User: The target is UPF0102 protein IPH23_13155 from Pseudomonadota, possibly just one domain of it: MGALPQWSGAPGKRSAVKLQQRGRGADAERAAETFLLRQGLRIVARNYRTARGEIDIIADDGGTLAFVEVRMRSGNAFGGAEESIDRRKRQRIVAAACHFLASGPSAEPPCRFDAMLLTPPAPRNPDEYAVEWLRDAFRADDV

The starting design is a 63-residue minibinder: MSLFSLVMAFAKSNDKEEKLKLVAQAMREVRRMHRNDKNAFDDAGFKEMMEVLRKQRKELEAQ

The two are predicted to dock like this:
């Protein structure tokens, strides 16, 4: 079913192309969410935003709250340096986590901060992200 | 104690008196961070976080 070739060649579909680009970002976050659900986690919140920062996914992992940052990976394979979250971003994530915890779902400690690295689908596998899930990617005390 | 540690202890506690002490400590830490490092807490983040903490204190005091 070749709907994709018509999309690339149809000039009257510019709004759909822009929507598809935003959909790709949303698709990556939904792929991360789907992966976590398959691992047995429950999604507590998505796109938790505060004046100070944001968290892409908050999930319950068997009584542990995971504050998850979702990152798109370039097509090149790299070691741990690209997997790290810089200090400023870590500070913003921790600030949003503080806001979430203070805002009052009942106690769900302990907490951890995770990263998920998603590699975009290859043309041969257009619907599958490659997912690398880094548990405890950083600690709040590192900021 | 860091702000994160204070908020975690607050969230974990089931004791009203302990929670009141922790929320007061968290408010002091937020004020200290805002005074000492605007990159850590700008004015908007400060206002927002203080509002959340004040709400929690008010709800505890009403129990």
């Amino acid at each position: 079913m070749g709907a994709l070739p018509q999309w690339s060649g149809a000039p009257g579909k510019r709004s759909a192309v822009k929507l598809q680009q935003r959909g790709r970002g949303a698709d990556a976050e939904r792929a991360a969410e789907t992966f976590l659900l398959r691992q047995g986690l429950r999604i507590v919140a998505r796109n938790y935003r505060t004046a100070r920062g944001e968290i892409d996914i908050i999930a319950d992992d068997g009584g542990t709250l995971a504050f998850v940052e979702v990152r798109m990976r370039s097509g090149n394979a790299f070691g741990g340096a690209e997997e790290s979250i810089d200090r400023r971003k870590r500070q913003r994530i921790v600030a949003a986590a503080c806001h979430f915890l203070a805002s009052g779902p009942s106690a769900e400690p302990p907490c951890r901060f995770d990263a998920m690295l998603l590699t975009p689908p290859a043309p041969r596998n257009p619907d599958e992200y490659a997912v690398e899930w880094l548990r405890d990617a950083f600690r709040a005390d590192d900021v | 104690m860091s702000l994160f540690s204070l908020v975690m202890a607050f969230a974990k506690s089931n004791d009203k008196e302990e929670k009141l002490k922790l929320v007061a400590q968290a408010m002091r830490e937020v004020r200290r961070m805002h005074r000492n490092d605007k990159n850590a807490f700008d004015d908007a983040g400060f206002k927002e976080m203080m509002e959340v903490l004040r709400k929690q204190r008010k709800e505890l005091e009403a129990q």

Where does it sit?

Expert: Binder helices 1 and 3 lie against the target helix carrying C98, H99, L101 and A102. Helix 3 and a binder loop also meet the target's T50–R52 loop. Every structure and binding outcome here comes from computation, not measurement.

User: The first swap is E48G. In helix 3, E48 rests against target T50, A51 and H99 and hydrogen-bonds to A51's backbone. Does it weaken the interaction?

Expert: Yes, it greatly weakens the predicted interaction, and no reliable pose emerges. Glycine has no side chain to span the target's loop and helix, and may also loosen the binder's helix.

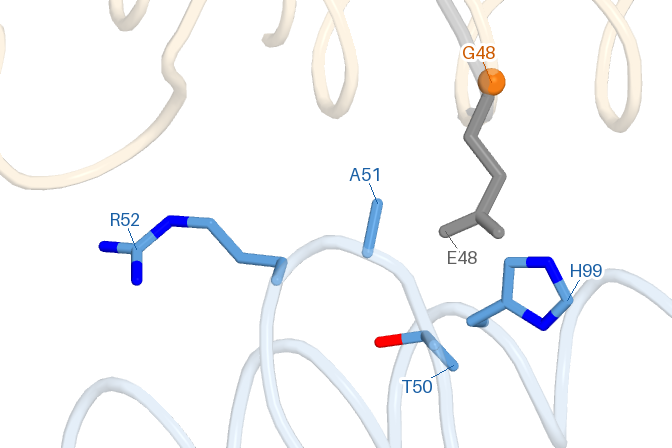
E48G overlaid on the earlier pose, with the old side chain gray, the new residue orange, and target T50, A51, R52 and H99 blue. These views use one predicted model apiece and draw its polar contacts as dashes; only those that persist from model to model count as bonds in the text.

User: Take A11T, A40D, E48H and V52K together. Besides E48's contacts, A11 and A40 make backbone hydrogen bonds to target A107 and R52 respectively, and V52 touches target H99 and A102. Would one expect poorer binding than for the incumbent, the best design so far?

Expert: Yes, much weaker binding is predicted. The mutant cannot be placed with confidence. Losing E48 may contribute, but the four effects cannot be separated.

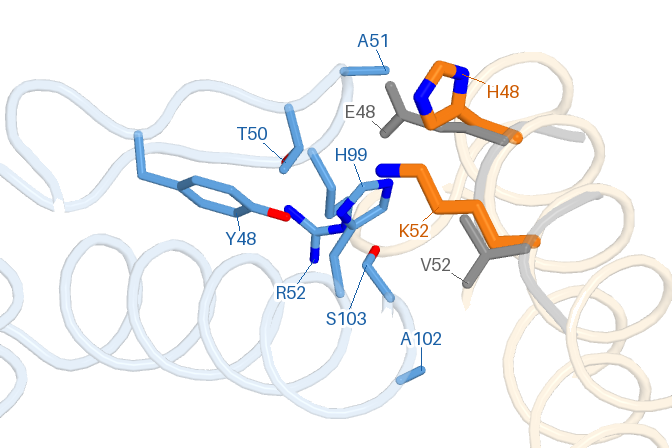
E48H and V52K overlaid on the earlier pose, near target A51, R52, H99 and A102.

User: A11T now comes with Q56R. A11, in helix 1, bonds to the target backbone at A107, and Q56, in helix 3, at A102. Is the pair likely to strengthen binding?

Expert: Yes, likely, by prediction, and this mutant becomes the incumbent. T11 trades the backbone bond for contact with target L101, while R56 bonds to the backbones of target A102 and G104. Added packing or arginine's reach and multiple donors could explain the gain.

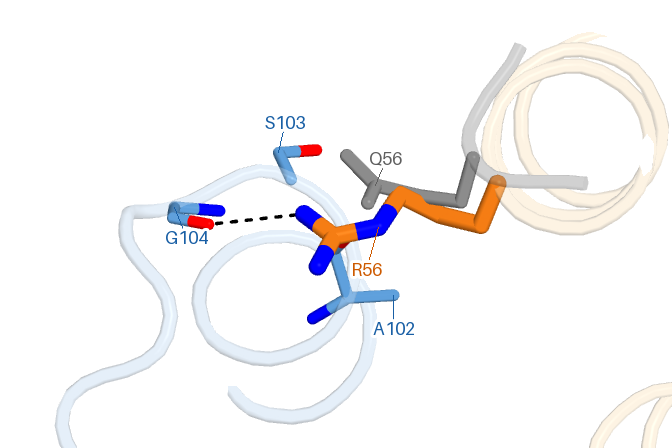
Q56R beside target A102, S103 and G104.

User: Binder M49, in helix 3, lies against target C98 and H99. Does M49V show enhanced affinity over the incumbent?

Expert: No, predicted affinity is sharply diminished, with no dependable pose. Valine probably cannot reach as far as methionine, and its branching suits a helix less well.

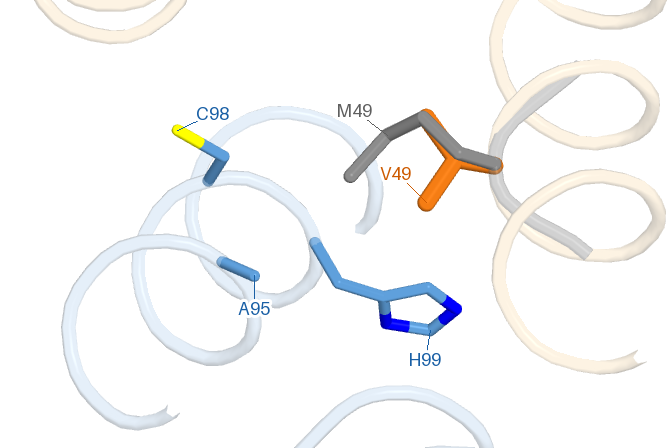
M49V overlaid on the earlier pose, near target A95, C98 and H99.

User: Binder V7, in helix 1, touches target L101 and A102. Is the V7W mutant a weaker or stronger partner?

Expert: Much weaker, it appears from the prediction. Its placement is uncertain, but tryptophan probably overfills the space between closely packed helices.

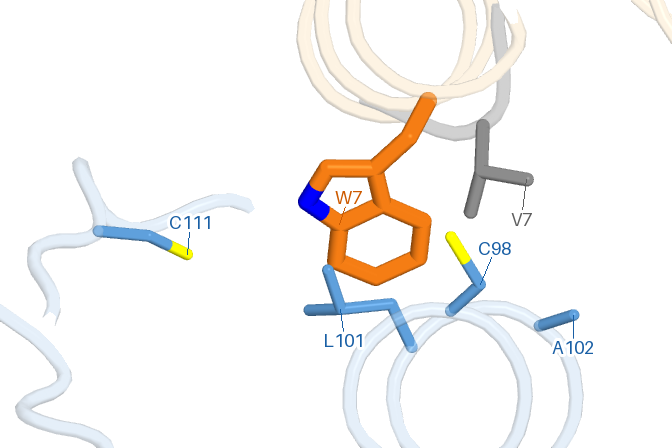
V7W overlaid on the earlier pose, near target C98, L101, A102 and C111.

User: Does V52H, replacing the helix 3 valine against target H99 and A102, weaken the interaction?

Expert: Yes, it severely weakens the modelled interaction, leaving no trustworthy pose. A larger, polar ring probably fits badly where a compact hydrophobic group sits.

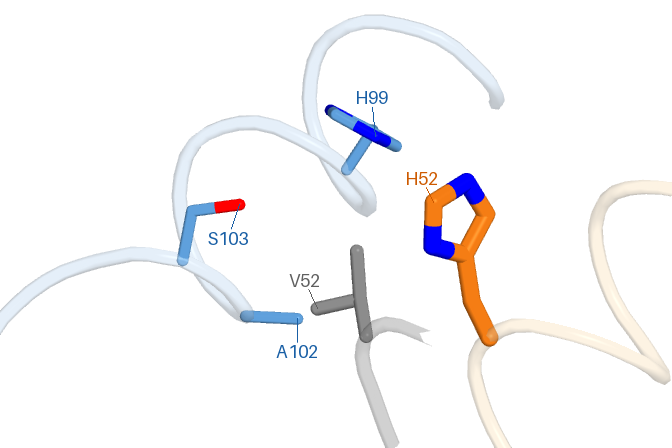
V52H beside target H99, A102 and S103.

User: Consider F4H, K12R, N14I and R56M. In helix 1, F4 nestles among target V94, C98, L101, F113 and A140. K12 touches target E108, loop residue N14 grazes it, and R56 bonds to the target backbone. Would one expect poorer binding?

Expert: Yes, far weaker binding is expected, without a settled pose. Histidine is more polar than F4's hydrophobic surroundings, and methionine lacks arginine's donors. Either could matter, but neither is isolated.

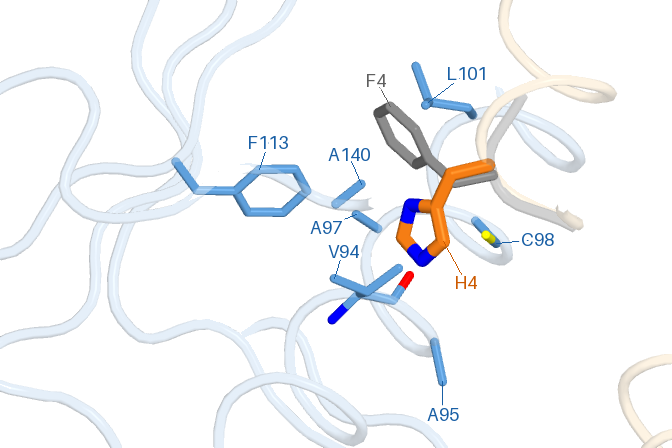
F4H overlaid on the earlier pose, among target V94, C98, L101, F113 and A140.

User: Binder G45, in helix 3, only brushes target A51 and R52. Is G45S likely to strengthen binding?

Expert: No, it is predicted to weaken it greatly. Serine bonds to A51's backbone and contacts R52, and binder T11 gains contact with target E108. However, binder N39 and A40 lose their backbone bonds to R52, suggesting that even a small side chain disturbs how the loops meet.

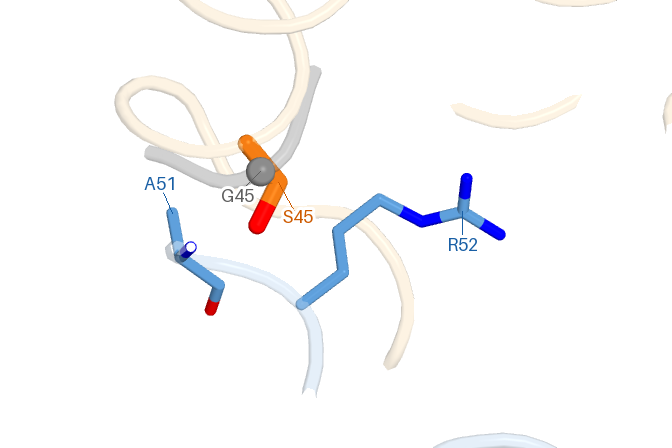
G45S beside target A51 and R52.

User: G45E changes that same glycine, alongside S2N at a loop position with no steady target contact. Does this mutant show enhanced affinity?

Expert: No, computed affinity is greatly diminished. E45 contacts target A51 and forms a salt bridge with R52, N2 grazes target A140, and R56 gains packing against target A102. Yet binder N39 loses its bond to R52, and K12 leaves target E108. Crowding at position 45 may again outweigh the new contacts.

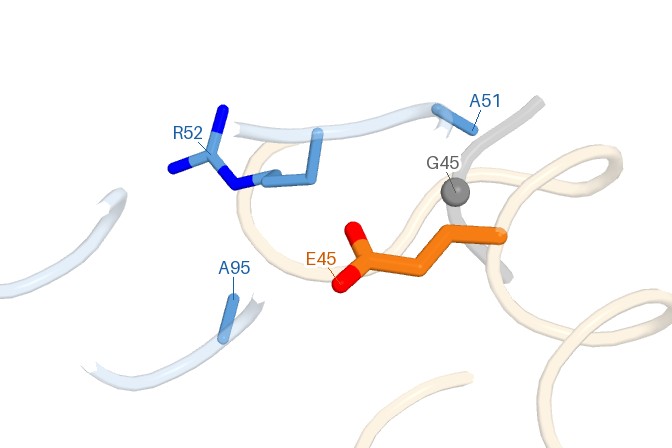
G45E beside target A51, R52 and A95.

User: In helix 1, L3 touches target C98, while R56 bonds to target A102 and G104. Is the mutant with L3M and R56Q a weaker or stronger partner?

Expert: Far weaker, the prediction suggests, with no clear placement. Restoring glutamine may forfeit arginine's extra bond, but the starting design accommodates glutamine, so L3M may matter too.

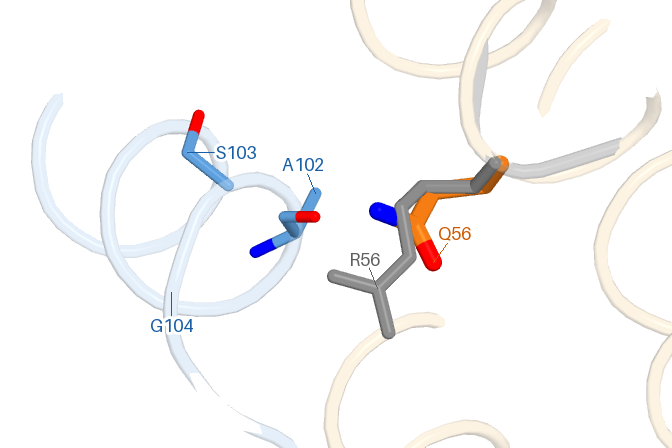
R56Q overlaid on the earlier pose, near target A102, S103 and G104.

User: Binder K12 touches target E108, and E48 spans target T50, A51 and H99. Does K12Y with E48I weaken the interaction?

Expert: Yes, the predicted interaction is much weaker and the pose unresolved. Isoleucine cannot make glutamate's side-chain hydrogen bond, which fits the other E48 mutants, though K12Y may contribute.

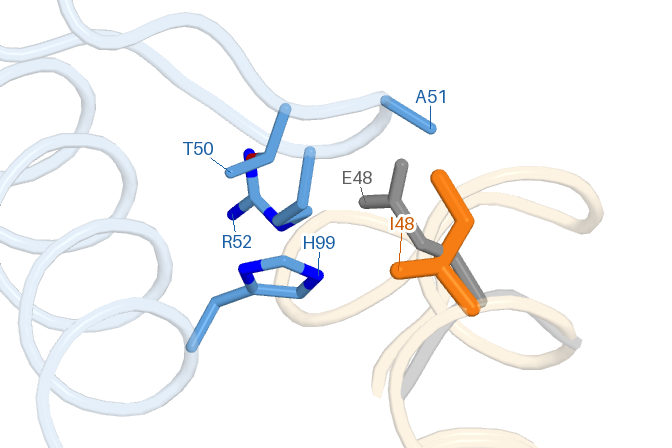
E48I overlaid on the earlier pose, near target T50, A51, R52 and H99.

User: Take L3F, K12R, A40I and F41Q. L3 touches target C98 and K12 target E108. In the binder loop, A40's backbone bonds to target R52 and F41 leans against it. Would one expect poorer binding?

Expert: Yes, weaker binding is predicted. F3 still touches C98, but R12 only skims E108, I40 and Q41 make no steady contact, and binder N39 loses its bond to R52. The loop's release is a plausible cause, though no single swap can be blamed.

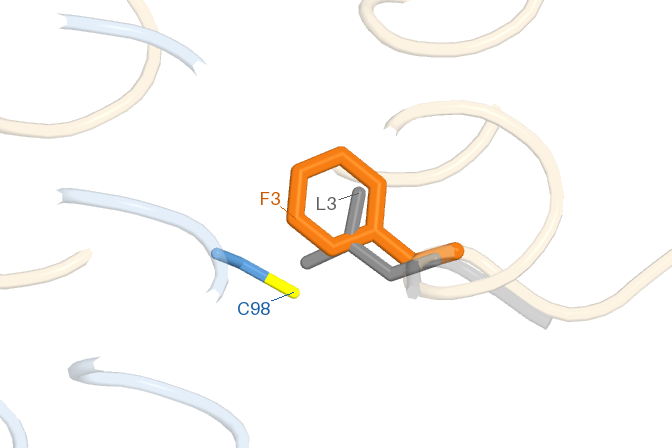
L3F beside target C98.

User: Is R56T alone, replacing the arginine bonded to target A102 and G104, likely to strengthen binding?

Expert: No, it is expected to weaken it severely, and no reliable pose results. Threonine is probably too short for the backbone that glutamine and arginine can both reach.

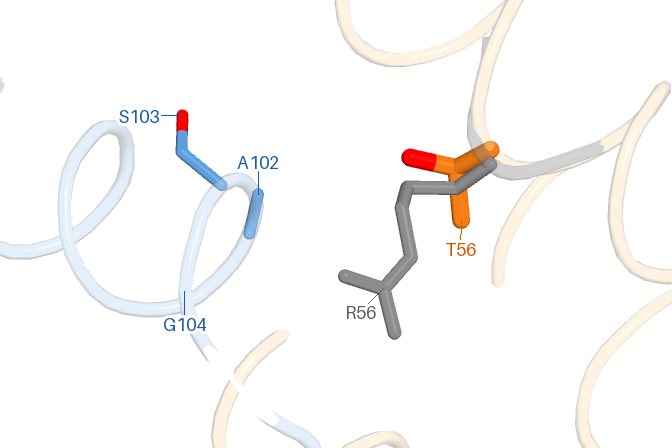
R56T overlaid on the earlier pose, near target A102, S103 and G104.

User: Binder F41 rests on target R52, and G45 lightly touches target A51 and R52. Does F41A with G45T show enhanced affinity?

Expert: No, predicted affinity is much diminished, and the placement is uncertain. Alanine removes the ring beside R52, while threonine adds bulk where serine already seems too large.

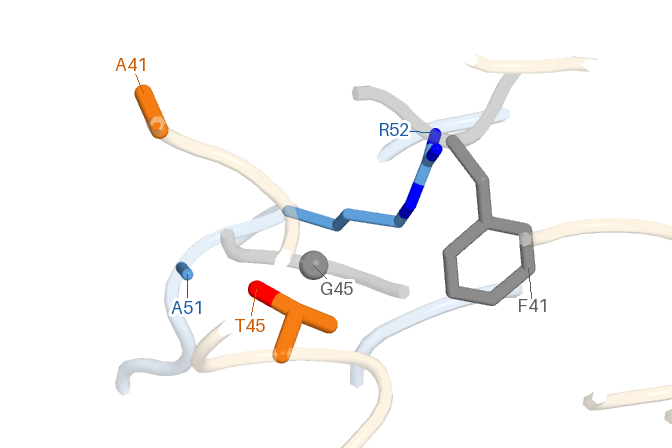
G45T and F41A beside target A51 and R52.

User: F41Y changes the same ring against target R52. Is this mutant a weaker or stronger partner?

Expert: Stronger, it appears from the prediction, so it becomes the incumbent. Y41 still lies against R52, and the contacts do not explain the gain. Tyrosine's ring may simply pair better with arginine's positive charge.

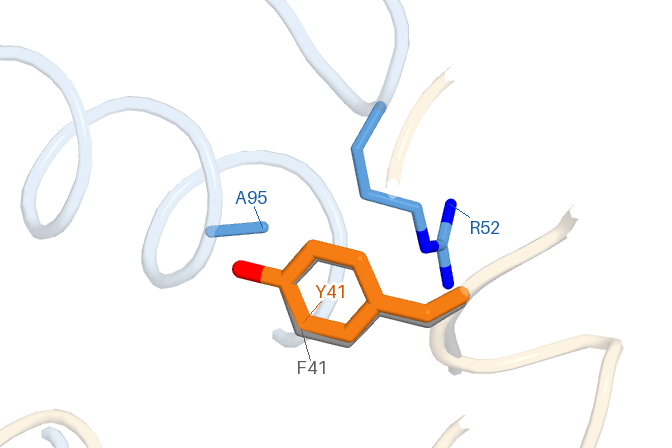
F41Y beside target R52 and A95.

User: Consider V7I, M8K, T11L and A40F. In helix 1, V7 touches target L101 and A102, M8 target C111, and T11 target L101. A40's backbone bonds to target R52. Do these swaps weaken the interaction?

Expert: No, the predicted interaction tightens, and all four are kept. I7 adds target C98, and L11 covers target L101, P105 and E108. K8 forms a salt bridge with E108 and bonds to target P109's backbone. F40 keeps the R52 bond and reaches target Q91 and A95. Binder F4 gains target C111 and loses V94. Broader packing and charge pairing probably help, but no swap earns the credit alone.

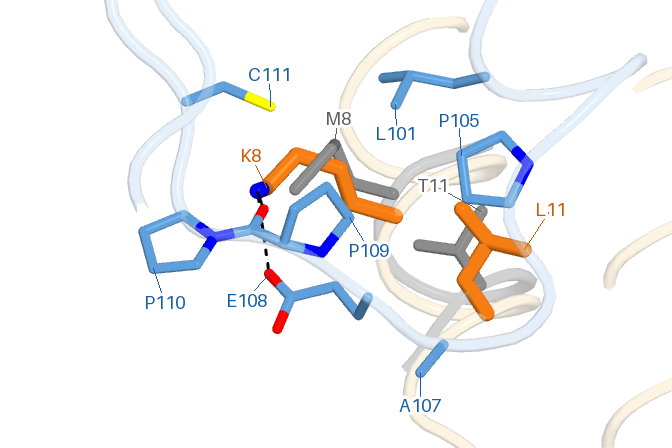
T11L and M8K beside target L101, P105, E108, P109 and C111.

User: Which design is best overall?

Expert: That mutant, which carries V7I, M8K, A11L, A40F, F41Y and Q56R relative to the start. It has a confidently modelled interface and is predicted to bind far better than the starting design.

Its sequence is: MSLFSLIKAFLKSNDKEEKLKLVAQAMREVRRMHRNDKNFYDDAGFKEMMEVLRKRRKELEAQ

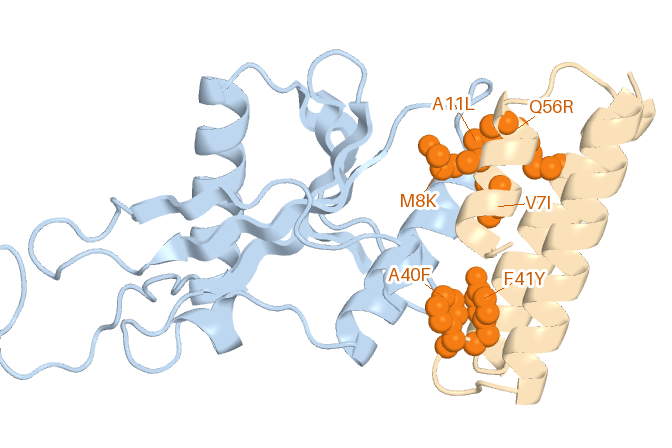
The whole final complex, with the target pale blue, the binder pale orange, and side chains that differ from the start as orange spheres.

User: What does this target want from a binder?

Expert: The predictions favor a hydrophobic helix 1 face, with L3, F4, I7 and L11 around target C98 and L101, and K8 beside target E108. Support for I7, K8, L11 and F40 comes only as a group.

In the binder loop, they favor backbone bonds from positions 39 and 40 to target R52, with tyrosine at 41. Helix 3 does best with glycine at 45, hydrogen-bonding glutamate at 48, long methionine at 49, compact valine at 52 and arginine reaching the target backbone from 56.

They disfavor tryptophan at 7, histidine at 52, shortened side chains at 48, 49 or 56, and added bulk at 45, especially when new contacts cost the loop its hold on target R52.